The target is the lipoprotein LPP20-like domain-containing protein from a Marinimicrobia bacterium, or possibly one domain of it: MYYLNNKRLLVMGFLTLFIISCAAPKSSLPDFFLNPPTSSEYLYGVGNAQKANLALARQTATARARTEVANAVSVKVSSVIKDFLQQSGVGENAQALEFTESVSKQVANISLSGAVVKEASQGDDGMIYVLVEYPLSAVRQAALEEAKKREAQYTELKARQSFEDLEKEIAKLD

The starting design is a 78-residue minibinder: EELIRMMIEQLERQMKAAKRMYNNLVEDRRDEEEENGGGGDDVELIDYNIAQAKRAYEQYKKQMDFLKMILKLLLLLQ

The two are predicted to dock like this:
């Protein structure tokens, strides 16, 4: 009994010490880059860049962070619409895909210019790091507006559920 | 068990951050070569940071794979 427990304790002790010893020393990385915030109200994106010109580095890192927000927006909007259409009896077809992607891509494009810098820092490694944020309420509002513009396309899909039902589902986007 | 799962999740986030840094630095290196050619102090600093990002990613992955193995062994012993 003691022999087996001691062996397990020693093995776990060695393994724990090994992991601690191999931890990367990254005091120069800002916390928001390693652990981007999560929120029920905002989407976040992070970016980094290393350029000889610091203003260019900040501009590049900001663009990369905004692109991350836009990608997240595209995925969230398209997922909500795709799930709704499947529940409404619309199979995967070119018209359903075109409706879904036209809304999600336009909403994502809107978020590119709307995402604002929340934090920026320069690390000891000489790199610029940027955190941007974009409100989920803005995603919902843009998605509702872009879907409304395409209401006729939705009607042509012949979904069982009404366009108003789609709007209600978009309004719950999180 | 719960502590190990939390450590795995943290390492996954750190790997994602290291990979993001690596990909962006490779892009920055390519841009620097197109404007100024290879070599020079700016490229050397970028190359150093690329190597550091790659090393960090590999270390985090090794640690994560090890913790997953430990978690599997602990579940088998229960």

The binder's first helix crosses a hydrophobic patch formed by target L29, F33, L34, V46 and M127, and meets polar target residues including N48, K51, R64 and E68. Its second helix reaches target C22, Q50 and D125. All structures and binding effects here are computed, and none has been measured. Every edit is to the binder, and the starting design serves as the initial running best.

Problem: What does Q59W do in the second helix, where the glutamine only grazes target A24?

Solution: The predicted effect is neutral, so the running best stands. Tryptophan packs against target C22, A24 and P25, but this added contact brings no evident benefit.

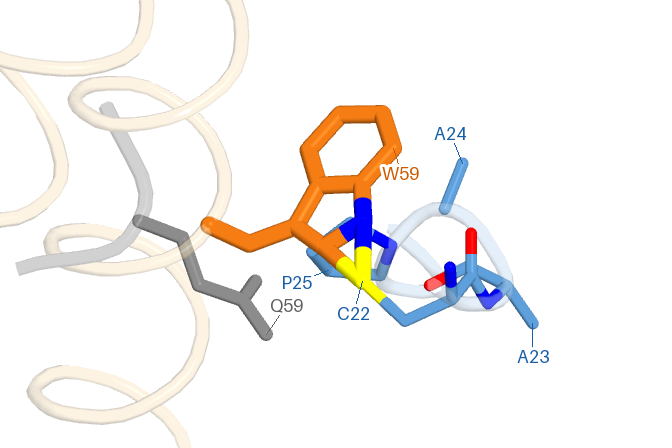
Q59W is shown near target C22, A24 and P25, with the old side chain gray, the new one orange and target residues blue. In every panel, a dashed line is a polar contact in that particular model; a bond that most other predictions lack is treated as absent in the text.

Problem: How does a design with Q10R, L25Y, D31E and V43D fare? Binder Q10 brushes target N35, L25 packs against target M127, D31 forms a salt bridge with target K51, and V43 has no lasting contact.

Solution: It comes out far behind in the prediction and is dropped. It has no reliable placement on the target. Tyrosine might crowd target M127, but any of the edits could be responsible.

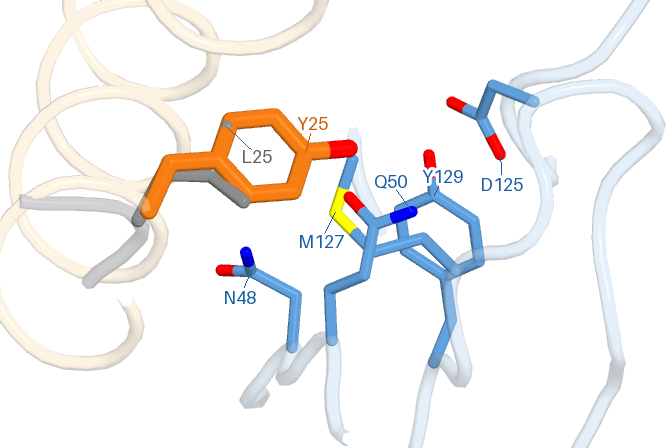
L25Y is overlaid on the earlier design's pose near target N48, Q50 and M127.

Problem: What follows from N24D? This first-helix asparagine lies against target N48 and R64, hydrogen-bonding to N48 and making a backbone hydrogen bond with R64.

Solution: The edit is computed to be strongly unfavorable and is discarded, with the binding arrangement left uncertain. Aspartate might seem suited to a nearby arginine, but its side chain cannot donate a hydrogen bond. This close-packed spot probably needs a neutral amide.

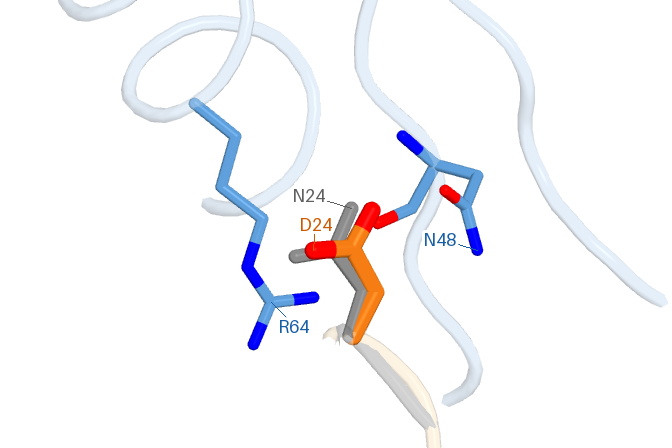
N24D is superimposed on the earlier pose beside target N48 and R64.

Problem: What happens with R20Q, D28E, L45M and F66A together? Binder R20 rests on target F33 and V46 and forms a salt bridge with target E68. Binder D28 forms salt bridges with target K51 and R64 and hydrogen-bonds to the target Q50 backbone. Binder L45 packs against that same glutamine, while F66 has no stable contact.

Solution: The predicted effect is negative, and the edits are left out. No dependable pose emerges. Losing the arginine's charge or lengthening the aspartate could upset the salt bridges, though neither change is isolated.

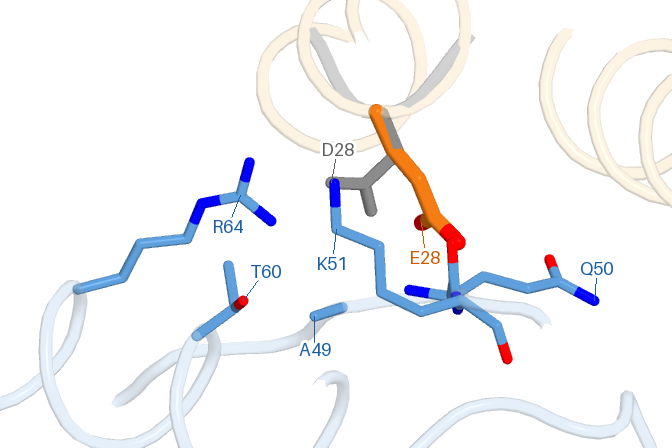
D28E is laid over the earlier pose near target Q50, K51 and R64.

Problem: How does the binder respond to R13E, A17V, E27Q and N49D? Binder R13 hydrogen-bonds to target N35, and A17 nestles against target F33 and L34. Binder E27 pairs with target R64, while N49 hydrogen-bonds to target Q50 and the target D125 backbone.

Solution: This design falls far behind in the prediction and is set aside. It cannot be docked with confidence. Valine may be too bulky for the alanine's space, and the new aspartate may repel target D125, but the causes cannot be separated.

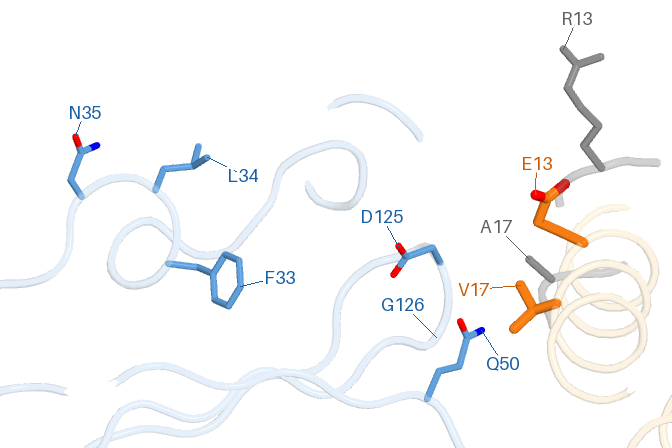
A17V and R13E are shown with target F33, L34 and N35.

Problem: What comes of Q10D, E27D, D28G and D42M? Binder E27 and D28 both form salt bridges with target R64, and D28 also engages target Q50 and K51. Binder Q10 and D42 lightly touch target N35 and A52, respectively.

Solution: The predicted effect is strongly negative, so the running best stays. No convincing complex forms in the model. Shortening one acid and replacing its neighbor with helix-weakening glycine plausibly disrupts the charged contacts, although the other edits may contribute.

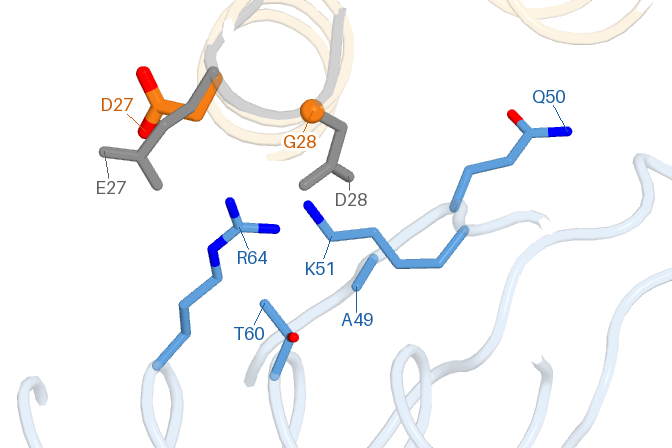
D28G and E27D are overlaid on the earlier pose near target Q50, K51 and R64.

Problem: What does D42P do in the second helix, where the aspartate just reaches target A52?

Solution: The design comes out about level in the prediction and is not kept. Proline makes no lasting target contact, suggesting that the aspartate's light touch contributes little.

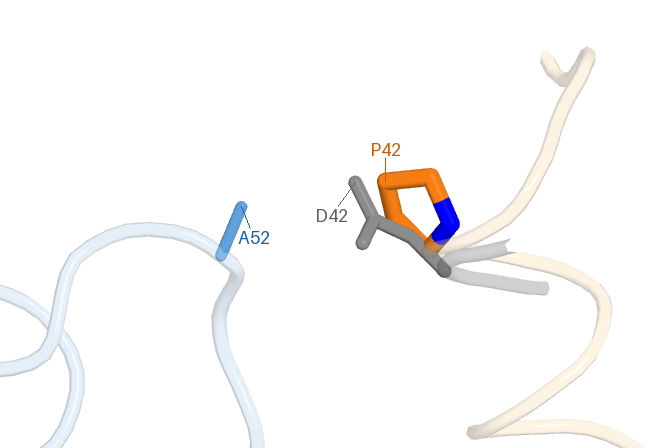
D42P is shown beside target A52.

Problem: Does L77F matter near the binder's C-terminus, where the leucine has no consistent target contact?

Solution: It is computed to be neutral, and leucine stays. Phenylalanine packs against target K7, a peripheral contact that apparently adds little.

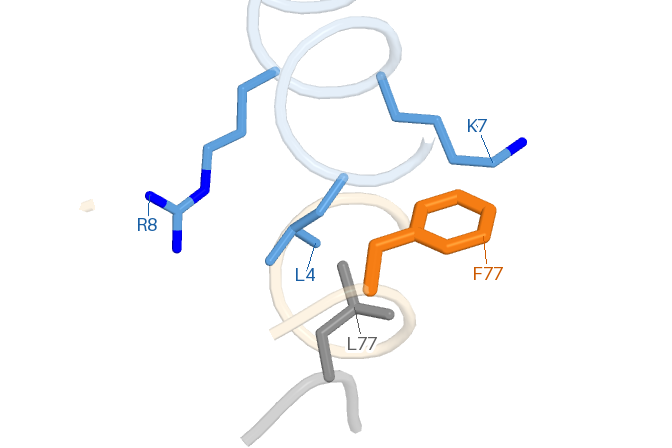
L77F is shown with target L4, K7 and R8.

Problem: What is the effect of Q14Y in the first helix, where the glutamine skims target L34?

Solution: The design comes out ahead in the prediction and becomes the running best. Tyrosine packs against target L34. Its ring probably covers this edge of the hydrophobic patch better than a flexible, polar glutamine does.

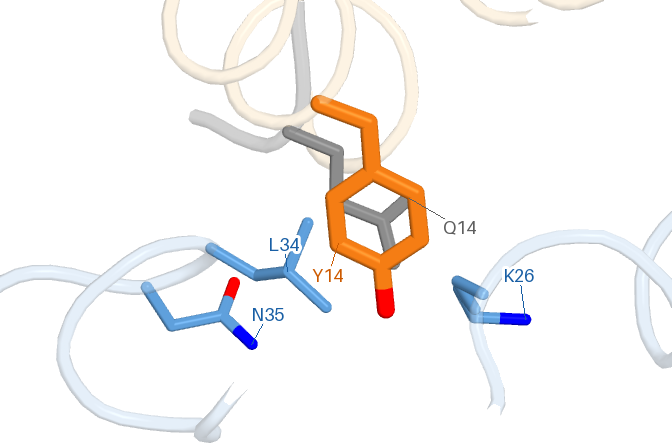
Q14Y is shown with target K26, L34 and N35.

Problem: How does D42Q fare, given that the aspartate packs against target A52 in the running best?

Solution: The edit is computed to be favorable and is carried forward with Q14Y. Glutamine keeps the contact with target A52. Elsewhere, binder M21 gains packing against target Y129, and binder L25 and D28 against target Q50, while binder N49 loses its hydrogen bond to the target D125 backbone. A small shift in fit may explain the gain. Charge removal alone seems insufficient, since proline also removed the charge.

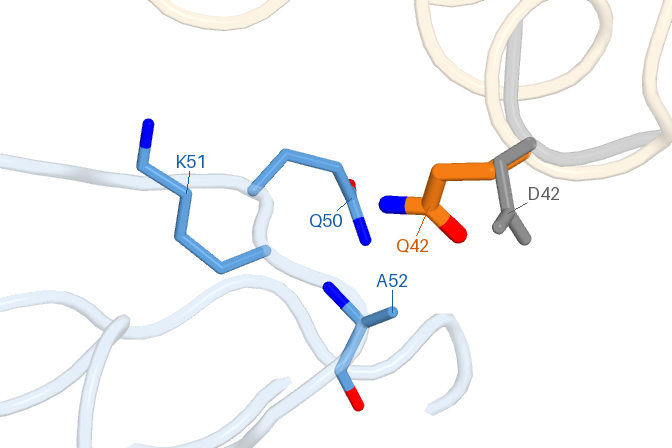
D42Q is shown near target Q50, K51 and A52.

Problem: What do E35A, L45K, N49H and Y60W do together? Binder E35 has no persistent contact, L45 packs against target Q50, and Y60 against target A24. Binder N49 hydrogen-bonds to target Q50 and D125 and rests on target M127.

Solution: The predicted effect is positive, and all four edits join the running best. Lysine packs against target D125. Histidine hydrogen-bonds to that aspartate and packs against both it and target M127. Tryptophan only brushes target P25 and L34, and alanine stays clear of the target. The packing gained with D42Q disappears. A positive charge and a hydrogen-bonding ring plausibly suit this acidic loop, but no single edit can be credited.

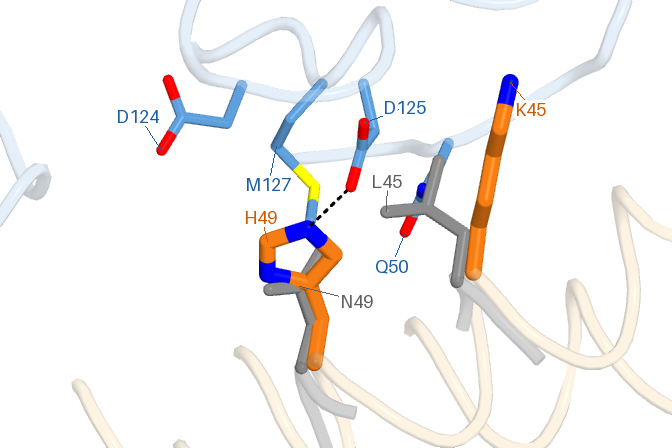
N49H and L45K are shown with target Q50, D124, D125 and M127.

Problem: What does R30K change at a first-helix position with no sustained target contact?

Solution: The prediction is essentially unchanged, and arginine stays. Lysine keeps the charge and likewise makes no regular contact, which probably explains the tie.

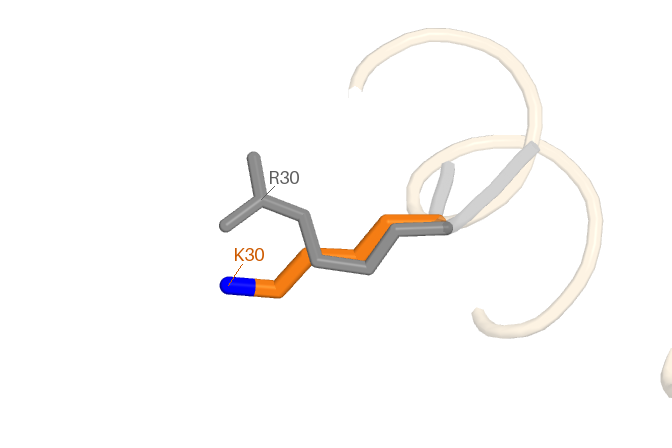
R30K is shown, with no target residue near enough to draw.

Problem: What results from D28L alone? The aspartate hydrogen-bonds to the target Q50 backbone, packs against target K51, and forms salt bridges with target K51 and R64.

Solution: The design lands far behind in the prediction and is rejected. Its position on the target becomes uncertain. Leucine offers neither charge nor side-chain hydrogen bonds, so this basic site probably needs an acid. The earlier designs carrying glutamate or glycine here fit a preference for aspartate, though both had other edits.

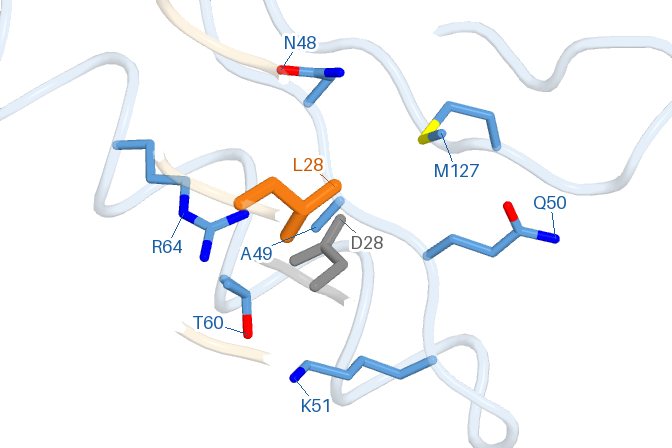
D28L is shown near target Q50, K51 and R64.

Problem: What about E34A, at a first-helix glutamate that holds no contact with the target?

Solution: The computed effect is neutral, and the edit is not adopted. Alanine also stays off the interface, so the charge here appears dispensable.

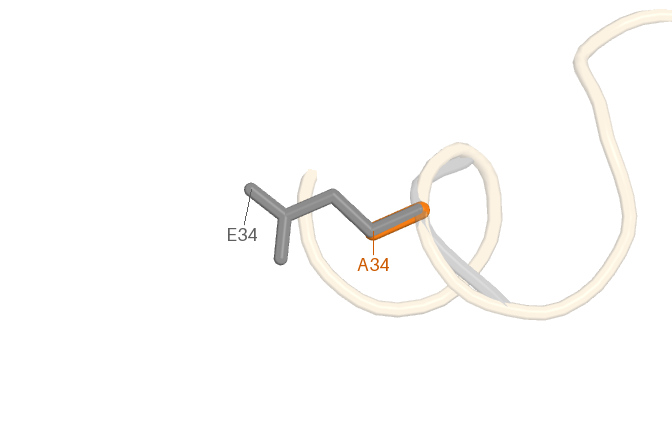
E34A is shown, with no target residue within drawing range.

Problem: How does I4L fare near the binder's N-terminus, where isoleucine packs against target L15?

Solution: The designs are about even in the prediction, so isoleucine remains. Leucine only grazes target L15, suggesting that close packing there matters little.

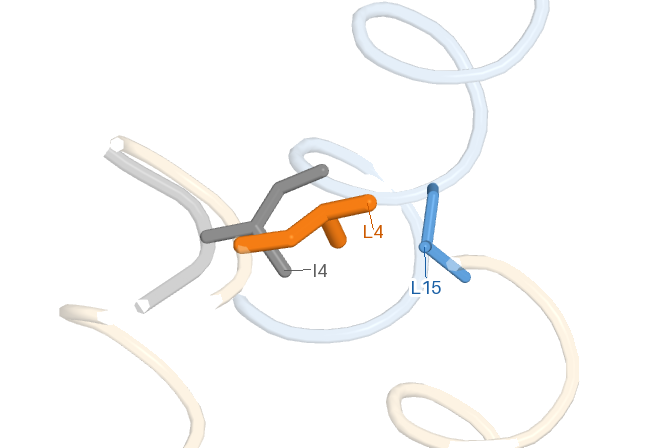
I4L is shown beside target L15.

Problem: What happens with L25S, E27I, K45Y and L77E? Binder L25 packs against target M127, and E27 forms a salt bridge with target R64. Binder K45 lies against target D125, and L77 brushes target R8.

Solution: The combination is computed to be unfavorable and is not kept. Serine makes only glancing contact with target N48 and M127, as does isoleucine with target R64. Tyrosine packs against target D125, and glutamate gains a salt bridge with target R8. Binder Q42 picks up target Q50 and K51, while binder M21 trades target L29 and N48 for Y129. Binder N24 loses its backbone hydrogen bond with target R64. The central losses probably outweigh the gains, though no edit is isolated.

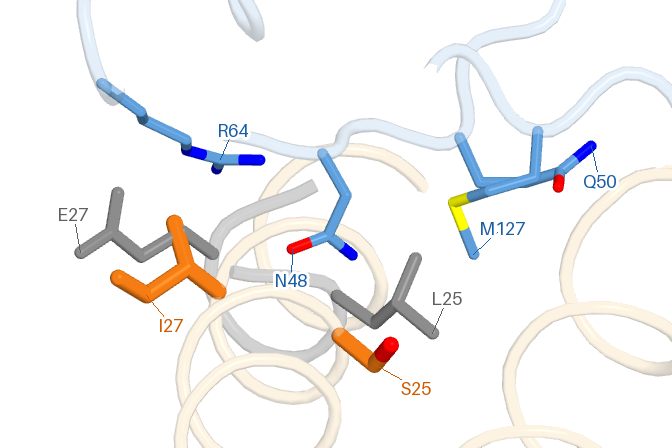
L25S and E27I are shown with target N48, Q50, R64 and M127.

The best design overall carries Q14Y, E35A, D42Q, L45K, N49H and Y60W. It comes out far ahead of the start in the prediction, with a confidently modelled interface.

Its sequence is: EELIRMMIEQLERYMKAAKRMYNNLVEDRRDEEEANGGGGDQVEKIDYHIAQAKRAYEQWKKQMDFLKMILKLLLLLQ

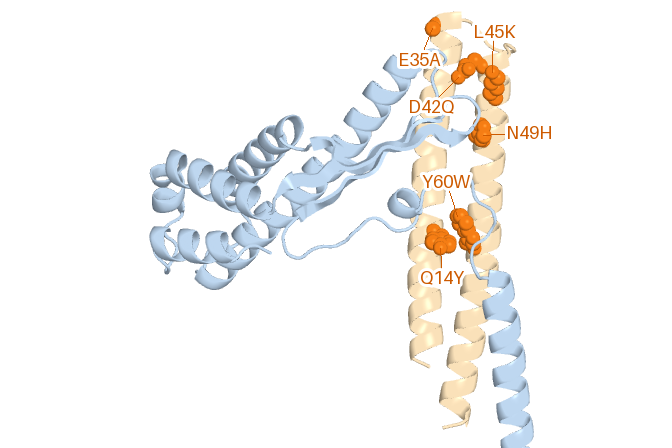
The final complex is shown with the target pale blue, the binder pale orange and the changed side chains as orange spheres.

For this target, the predictions most clearly favor keeping binder N24, a neutral amide against target N48 and R64, and binder D28, a short acid between target K51 and R64. Binder E27 and D31 add salt bridges to those basic residues, and binder R20 pairs with target E68, though these were edited only in combinations.

On the hydrophobic patch, the predictions favor an aromatic ring at binder position 14 against target L34, with binder A17, M21 and L25 supplying nonpolar packing. On the second helix, they favor Q42 beside target A52 and, as part of a group of edits, K45 and H49 at target D125. Binder M7, Q63, F66, L67 and L74 also lie along the target's N-terminal helix, though their individual worth is untested.

The predictions argue against an acid at binder position 24, a hydrophobic replacement at 28 and, less certainly, weakening the contacts at 25 and 27 together. Extra bulk at binder positions 59 and 77 adds contact without a predicted gain.